# Mutating a minibinder against a DUF4469 domain

The starting design was a 68-residue minibinder modelled against a DUF4469 domain-containing protein from the Patescibacteria group. Nothing was tested at the bench: all structures and effects on binding are computed predictions.

Target sequence: MNIKHIWSVLCKESVVNQDDNNISIYGVLEELSVFLTPAKETGEIPKKLGIPINYEIVSMWQRNKDVESAKAEIVYVFVDPENNELLKNTQIMEIPKASRRLRSRMKIVGMPLTKEGDYTFQVKIKEEGKSDFCLVAELPLEIKIKTEKTYRHSVR

Starting design: GPRNTSTLKFPGNVSAAPSPREVEVDPERGVLREIQTVTIRDRDGRVLVTATITNEYLDFDPALLADR

Predicted complex (target, then binder):
């Protein structure tokens, strides 16, 4: 492969140190609890939700030193517990001779949800000249959905 | 040439609008940054998702781009 995936992290925030260009990762996300209030008249929870939270996917990529440049399609996709794609970002990545490493920071506001359970951000790559994407990272996120009326006001 | 094309999708009847790509060079740290924001809106124009993508080319040497 002419482009290697080195690492990806799902987190609350990243900060690049201006003195040495190193990165700090804060709040690696593994589990998220969401508290929802049902609609007053129906008690219904929407089938699809957009939660206004901030989060990031940070990834490090490296070009093979023996090639002068490398080009690929990169896909970041967020899937729900039933493998439905909720967000999909597709990028054309080219790492030129002038640089060997690319750090990609995707800061997102808004997380789509469908139901509680196991979600995944997937990172995939298709190098130029190849026909198929390869999965290079899976970033799991367990989401628990709680309704305040159900938990706090539940009586026998 | 065009290097980074971003598409962001959210299920349903939504629109996605990428910003122009911004390019910054930090020669003191040897970094080139490409920055683009993609905003996804519902049919009423409300923002559902905003993604800001910063791609940083590390140890960047612009002299190596002049090779022809």
């Amino acid at each position: 492969m002419n482009i290697k995936h080195i690492w990806s992290v799902l987190c609350k925030e990243s900060v690049v140190n201006q003195d040495d260009n190193n990165i700090s990762i804060y709040g690696v996300l593994e589990e998220l609890s969401v508290f929802l209030t049902p609609a007053k008249e129906t008690g219904e929870i929407p089938k699809k939700l957009g939660i206004p939270i901030n989060y990031e996917i940070v990834s490090m990529w490296q070009r093979n030193k023996d090639v002068e440049s490398a080009k690929a399609e990169i896909v970041y996709v967020f899937v729900d517990p039933e493998n439905n794609e909720l967000l999909k970002n597709t990028q054309i990545m080219e790492i030129p001779k002038a640089s060997r490493r690319l750090r990609s920071r995707m800061k997102i506001v808004g997380m789509p949800l469908t139901k509680e359970g196991d979600y995944t951000f997937q990172v995939k790559i298709k190098e130029e000249g190849k026909s198929d994407f390869c999965l290079v990272a899976e970033l799991p996120l367990e989401i628990k959905i709680k309704t305040e009326k159900t938990y706090r006001h539940s009586v026998r | 040439g065009p290097r980074n094309t971003s598409t962001l999708k959210f299920p349903g009847n939504v629109s996605a609008a990428p910003s122009p790509r911004e390019v910054e060079v930090d020669p003191e740290r040897g970094v080139l940054r490409e920055i683009q924001t993609v905003t996804i809106r519902d049919r009423d124009g409300r923002v559902l998702v905003t993604a800001t993508i910063t791609n940083e080319y590390l140890d960047f040497d612009p002299a190596l781009l002049a090779d022809r």

The binder sat by pairing β-strands with the target. Its first strand made backbone hydrogen bonds to target Lys88 and Thr90, and its fourth ran along target Arg103 to Val109. Binder Asn55 hydrogen-bonded to target Gln91 and Ser104, while binder Glu56 and Asp59 formed salt bridges with target arginines. A loop and short helix rested around target Ala98.

Each candidate carried several binder mutations and was compared with the reference, the best design up to that point.

## Asn4→Thr, Lys9→Tyr and Phe60→Tyr

This candidate was predicted to bind about as avidly as the reference and was not kept. Tyr9 lay against target Glu85 and Leu86, its backbone pairing with Leu86 where the lysine's had paired with Lys88. Thr4 remained peripheral, and Tyr60 preserved the aromatic contact with target Ala98. The first strand found new backbone bonds, to no net advantage.

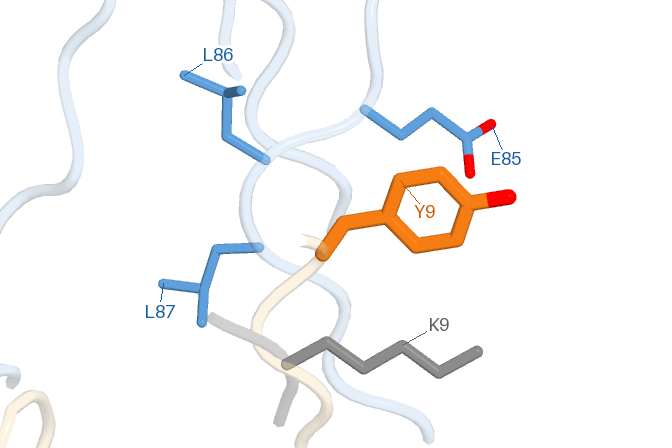
Lys9→Tyr near target Glu85, Leu86 and Leu87, with the old side chain gray, the new one orange and target residues blue. Throughout, dashed lines are the polar contacts of just the one model drawn; some don't hold up in repeat predictions, and the text doesn't count them.

## Arg3→Phe and Leu58→Met

The computed effect on binding was negligible, so the reference stood. Position 3 only grazed the target with either side chain. Met58, flexible and hydrophobic, took over the leucine's contacts with target Met60, Arg101 and Arg103, and added a backbone bond to Arg100.

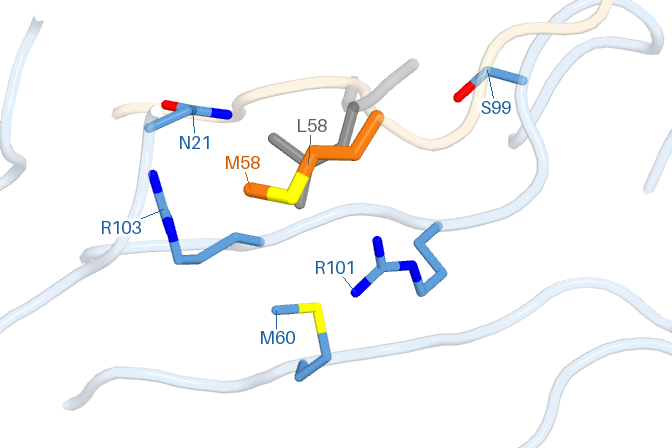
Leu58→Met with target Met60, Ser99, Arg101 and Arg103.

## Lys9→Glu, Phe10→Asn and Leu48→Ala

With these mutations in place, the binder fell far below the reference in predicted binding and was discarded. It could not be placed reliably on the target. Previously, Lys9 had paired with target Lys88, Phe10 had leaned on target Pro112, and Leu48 had skimmed target Val109 and Gly110. Losing the leucine's bulk may have loosened the binder's own fold, but the mutations could not be judged separately.

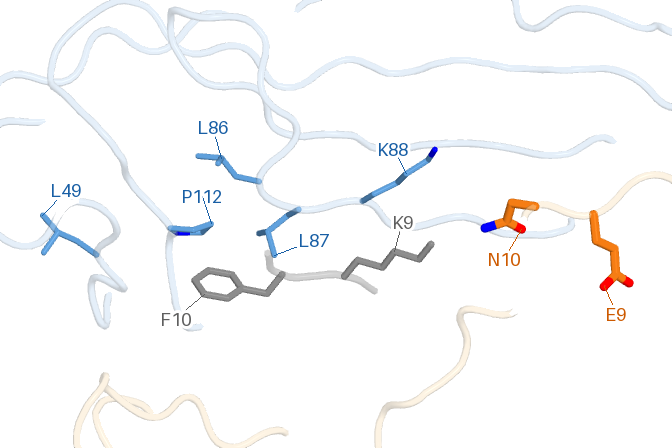
Phe10→Asn and Lys9→Glu laid onto the earlier pose, near target Leu86, Lys88 and Pro112.

## Phe10→Leu, Arg29→Pro and Asp67→Arg

Relative to the reference, these mutations seemed in the model to leave complex formation unaffected, and they were dropped. Leu10 still met target Pro112. Pro29 traded the arginine's hydrogen bond to target Gln18 for contact with Asn21, and Arg67 gave up the salt bridge to target Lys97. Those polar links may have been dispensable, or offset by a new hydrogen bond from binder Ser6 to target Asn89.

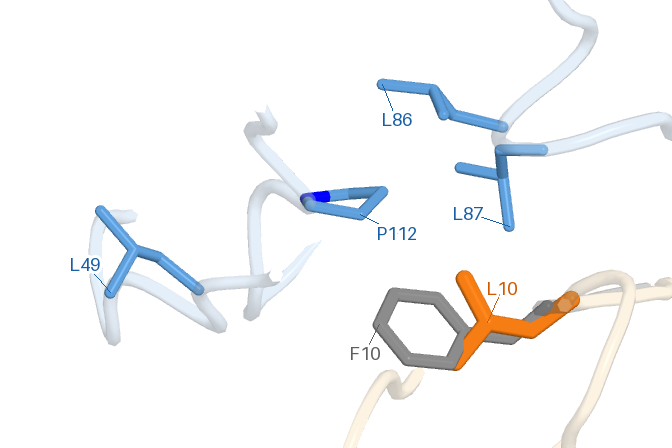
Phe10→Leu with target Leu49, Leu86, Leu87 and Pro112.

## Phe10→Asp and Asp61→Ser

As far as predicted binding went, this pair was neutral and was left behind. The pose shifted, and Asp10 left target Pro112 to brush Lys48, so a hydrophobic residue there appeared optional. Ser61 kept the bond to target Ala98, which ran through the backbone and needed no acidic side chain.

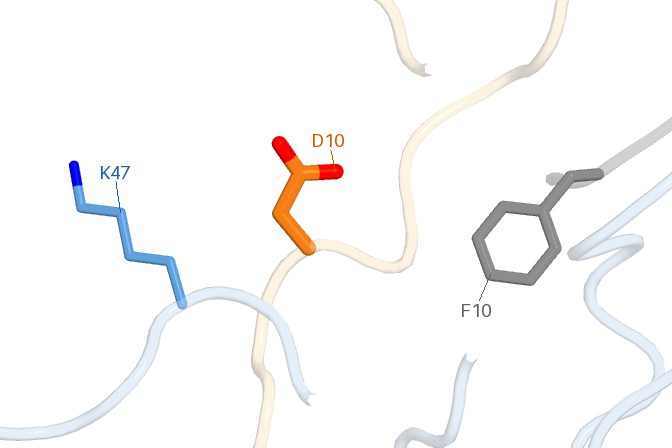
Phe10→Asp near target Lys47, with the old binder laid onto the new pose.

## Leu8→Val and Arg29→Tyr

The model suggested that these mutations lowered affinity, and the reference remained. Leu8 had rested against target Asn89, whereas the shorter valine only skimmed nearby residues. Tyr29 spread across target Gln18 to Asn21 and hydrogen-bonded to that backbone, while binder Tyr57 lost its links to target Glu94 and Ser99. Poorer filling at position 8 may have outweighed the broader loop contact.

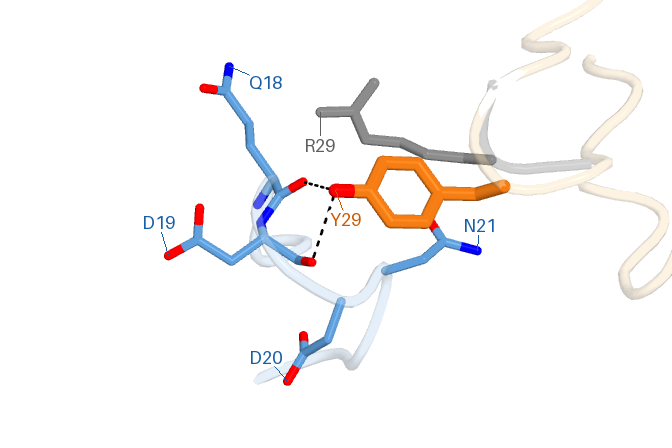
Arg29→Tyr with target Gln18, Asp19, Asp20 and Asn21.

## Leu8→Ile, Glu56→Asp and Phe60→Ile

This candidate was expected to bind less avidly than the reference and was set aside. Ile8 still reached target Asn89, but Ile60 hardly met target Ala98. Asp56 retained the salt bridges to target Arg103 and Arg105 while losing the glutamate's close fit against Arg103. Side-chain length and branching may therefore have mattered even where chemical character was preserved.

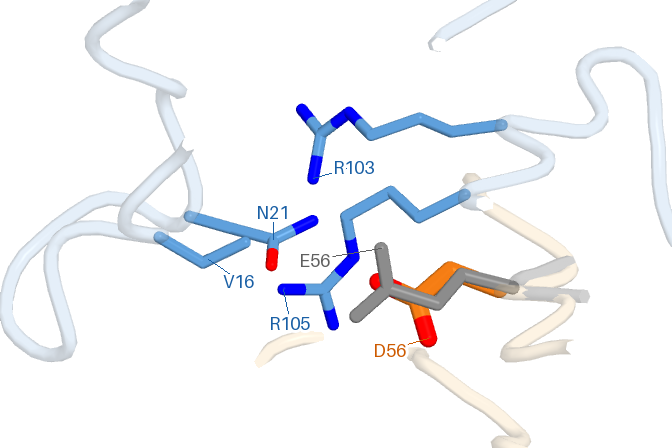
Glu56→Asp with target Val16, Asn21, Arg103 and Arg105.

## Arg3→Lys and Phe60→Pro

The predicted effect on binding was essentially nil, and neither mutation was retained. Lys3 stayed at the fringe, like the arginine. Pro60 largely withdrew from target Ala98, and binder Tyr57 lost its hydrogen bond to target Glu94, suggesting that neither contact was critical.

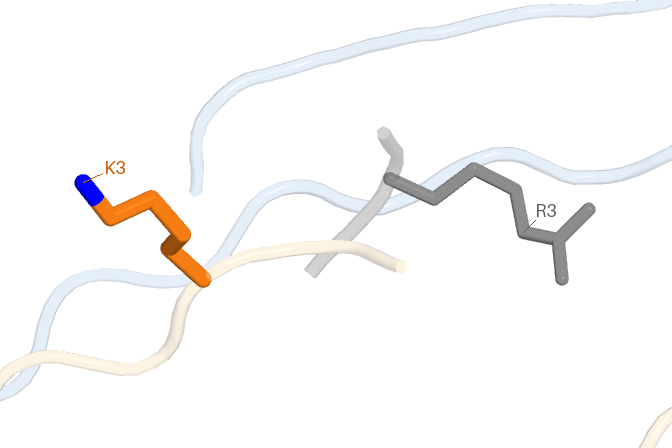
Arg3→Lys, with the old binder laid onto the new pose and no target residue close enough to draw.

## Phe10→Met and Glu28→Ala

Carrying this pair, the binder outperformed the reference in predicted binding and became the new reference. Met10 lay against target Pro112 as the phenylalanine had, and position 28 had no lasting target contact before or after. Hydrogen bonds appeared from binder Ser6 to target Asn89 and from the binder's Arg29 backbone to target Asn21. The flexible methionine might have helped the first strand settle, but the contacts did not show which mutation was responsible.

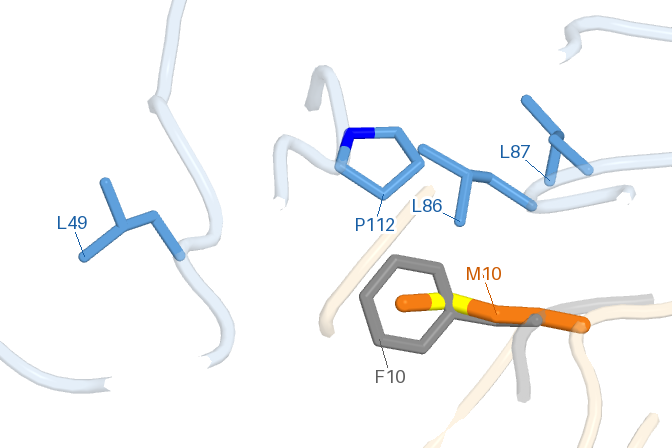
Phe10→Met with target Leu49, Leu86, Leu87 and Pro112.

## Ala51→Val and Phe60→Asp

Against the new reference, which stayed in place, these mutations appeared to leave modelled complex formation unchanged. Val51 extended the alanine's hydrophobic contact with target Met106 to Ile108. Asp60 let go of target Ala98, and binder Arg29 lost its hydrogen bonds to the target. Gains and losses may have cancelled, or all may have been minor.

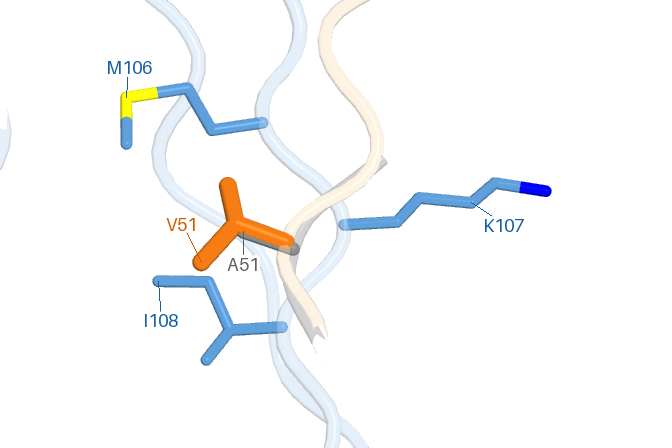
Ala51→Val with target Met106, Lys107 and Ile108.

## Val31→Gly and Phe60→Leu

For predicted binding, this combination was detrimental, and it was rejected. Leu60 maintained contact with target Ala98, while Gly31 lost the valine's light touch on target Asn21. Binder Asn55 also lost its hydrogen bond to target Gln91. Because glycine is a poor strand former, it may have unsettled the binder's third strand and, through it, the interface.

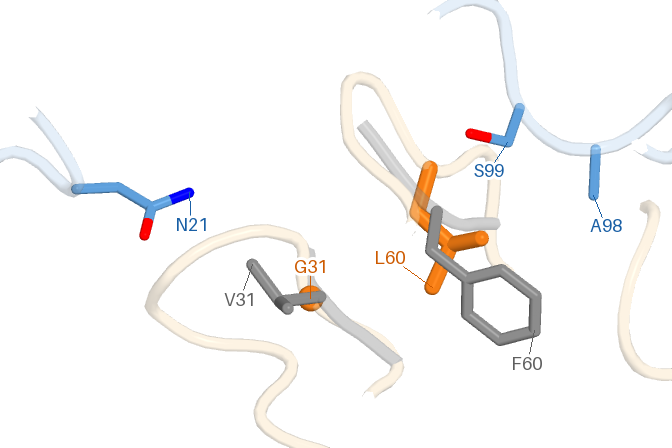
Phe60→Leu and Val31→Gly with target Asn21, Ala98 and Ser99.

## Leu8→Glu and Asn55→Asp

The model put affinity far lower than before, so the reference was kept. Glu8 abandoned the leucine's seat against target Leu87 and Asn89. Asp55 still touched target Leu102 but lost the hydrogen bonds to Gln91 and Ser104. The pose shifted and the first strand shed hydrogen bonds. Both sites plausibly resisted a charge, and aspartate, unlike asparagine, has no side-chain hydrogen-bond donor.

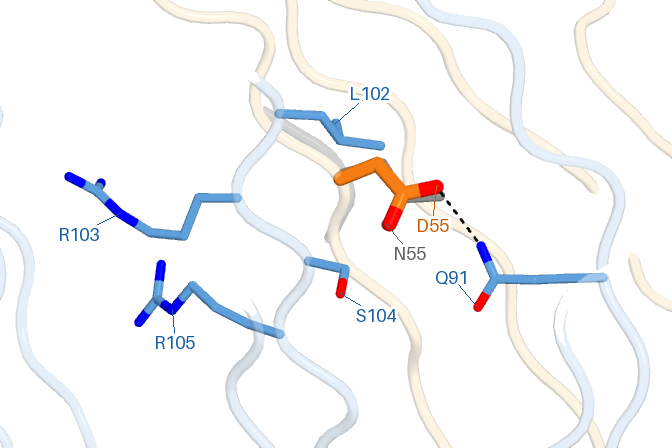
Asn55→Asp with target Gln91, Leu102 and Ser104.

## Val49→Ala and Asn55→Ser

This candidate was predicted to bind much less avidly than the reference and went no further. No dependable placement emerged. Both mutations shortened fourth-strand side chains: Val49 had met target Leu87 and Gly110, and Asn55 had linked target Gln91 and Ser104. The smaller residues probably could not span those gaps.

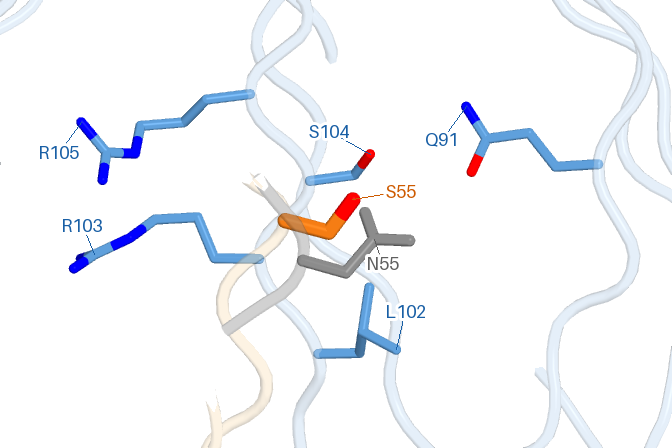
Asn55→Ser laid onto the earlier pose, near target Gln91, Leu102 and Ser104.

## Ser6→Asp and Thr52→Val

The computed effect on binding was unfavorable, and the pair was dropped. Val52 preserved the threonine's backbone pairing with target Lys107. Asp6 lost the serine's hydrogen bond to target Asn89, and binder Thr5 and Thr7 lost backbone bonds to target Ile92, Asn89 and Thr90. This fraying pointed toward the aspartate, which suits strands poorly, though it was not tested alone.

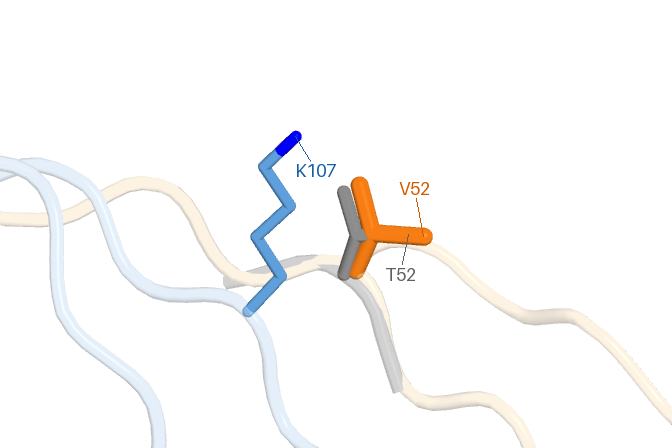
Thr52→Val with target Lys107.

## Thr54→Ser, Glu56→Gln and Asp59→Gly

With these mutations, the binder greatly underperformed the reference in predicted binding and was discarded. Its position on the target became uncertain. Thr54 had lain against target Arg105, Glu56 had formed salt bridges with target Arg103 and Arg105, and Asp59 with target Arg101. Removing both negative charges likely left this basic patch without partners.

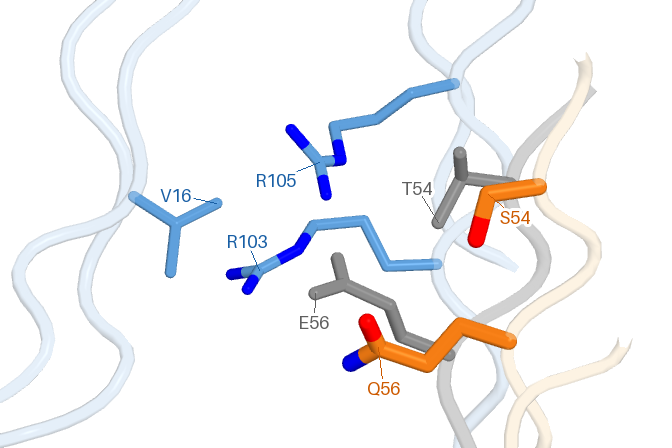
Glu56→Gln and Thr54→Ser laid onto the earlier pose, near target Val16, Arg103 and Arg105.

## Asn4→Leu, Thr5→Arg and Lys9→Glu

Relative to the reference, this set was predicted to favor complex formation, and it became the reference in turn. Leu4 made only glancing contact, Arg5 kept the threonine's backbone pairing and contact with target Ile92, and Glu9 still paired with target Lys88. Binder Asn55 settled against target Ser104.

These similar contacts did little to explain the gain. An acid beside target Lys88 might have helped electrostatically, although no salt bridge appeared. Lys9→Glu had also been in the much poorer candidate with Phe10→Asn and Leu48→Ala, so that loss probably involved its companions.

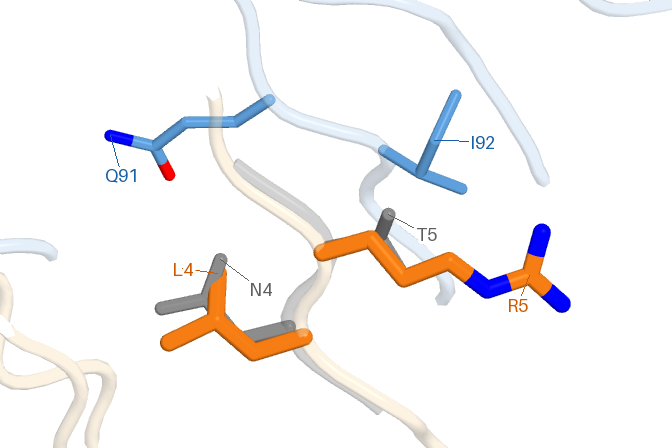
Thr5→Arg and Asn4→Leu with target Gln91 and Ile92.

## Arg29→Gln, Arg33→Phe and Asn55→Lys

In terms of predicted binding, these mutations were strongly detrimental and were not adopted. Gln29 lost the hydrogen bonds to target Gln18 and Asn21. Phe33 removed a positive charge near target Arg105 but found no contact of its own. Lys55 reached to the backbone of target Ile92, giving up Gln91 and Ser104. Since position 29 had tolerated proline, the long, charged lysine seemed the likelier cause.

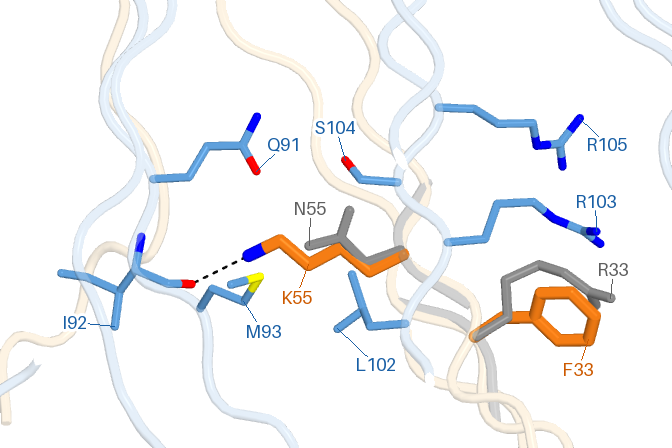
Asn55→Lys and Arg33→Phe with target Gln91, Ile92, Ser104 and Arg105.

## Thr7→Asn and Glu56→Asn

The model suggested that this pair left affinity far below that of the reference, which was retained. The complex could not be modelled with confidence. Thr7 had made backbone bonds to target Asn89 and Thr90, and asparagine favors strands less. Asn56 lacked the charge that had engaged target Arg103 and Arg105, so both paired strands may have suffered.

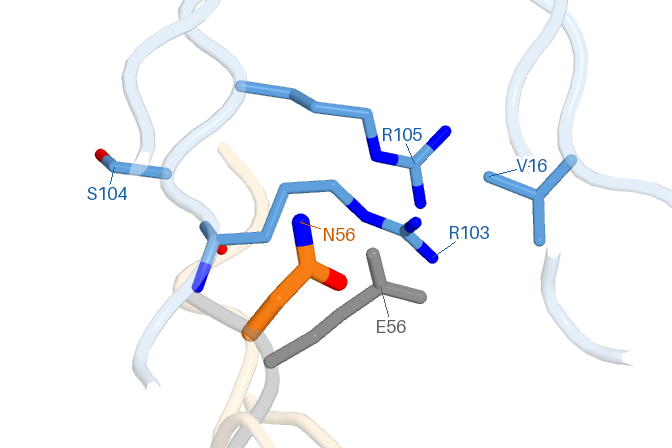
Glu56→Asn laid onto the earlier pose, near target Val16, Arg103, Ser104 and Arg105.

## The final design

The best design carried Asn4→Leu, Thr5→Arg, Lys9→Glu, Phe10→Met and Glu28→Ala. It was predicted to bind far better than the starting design, with a confidently modelled interface.

Final sequence: GPRLRSTLEMPGNVSAAPSPREVEVDPARGVLREIQTVTIRDRDGRVLVTATITNEYLDFDPALLADR

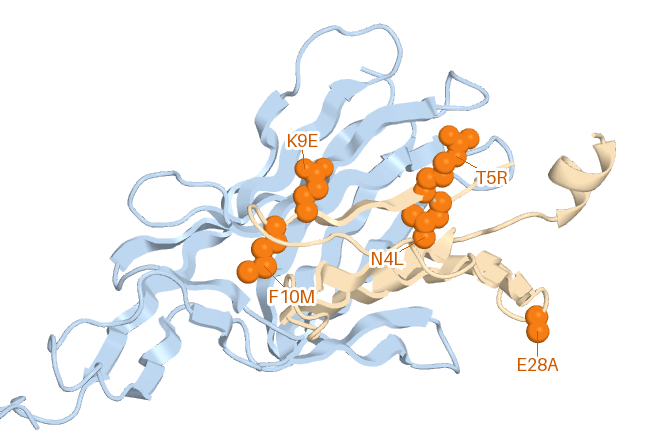
The final complex, with the target pale blue, the binder pale orange and side chains that differ from the start as orange spheres.

## What the predictions favored for this target

The predictions favored a binder that paired its first strand with target Lys88 to Ile92 and its fourth with target Arg103 to Val109. Because mutations came in groups, the preferences at single positions remained inferences.

Binder position 55 appeared to need asparagine, a neutral amide able to link target Gln91 and Ser104. Every candidate that replaced it fared far worse. Position 56 favored glutamate against target Arg103 and Arg105: aspartate accompanied a loss, and neutral amides accompanied large ones. Position 8 favored leucine against target Leu87 and Asn89 over valine, isoleucine or glutamate. With thinner evidence, the predictions also supported keeping binder Ser6, Thr7, Val31, Leu48, Val49, Thr54 and Asp59.

Binder positions 3, 10 and 60 accepted varied side chains, and both improvements came from mutations around the first strand or away from the interface. The changes to avoid were those that put charge at positions 8 or 55, neutralized the acids facing the target's arginines, or introduced poor strand formers where the backbone had to pair.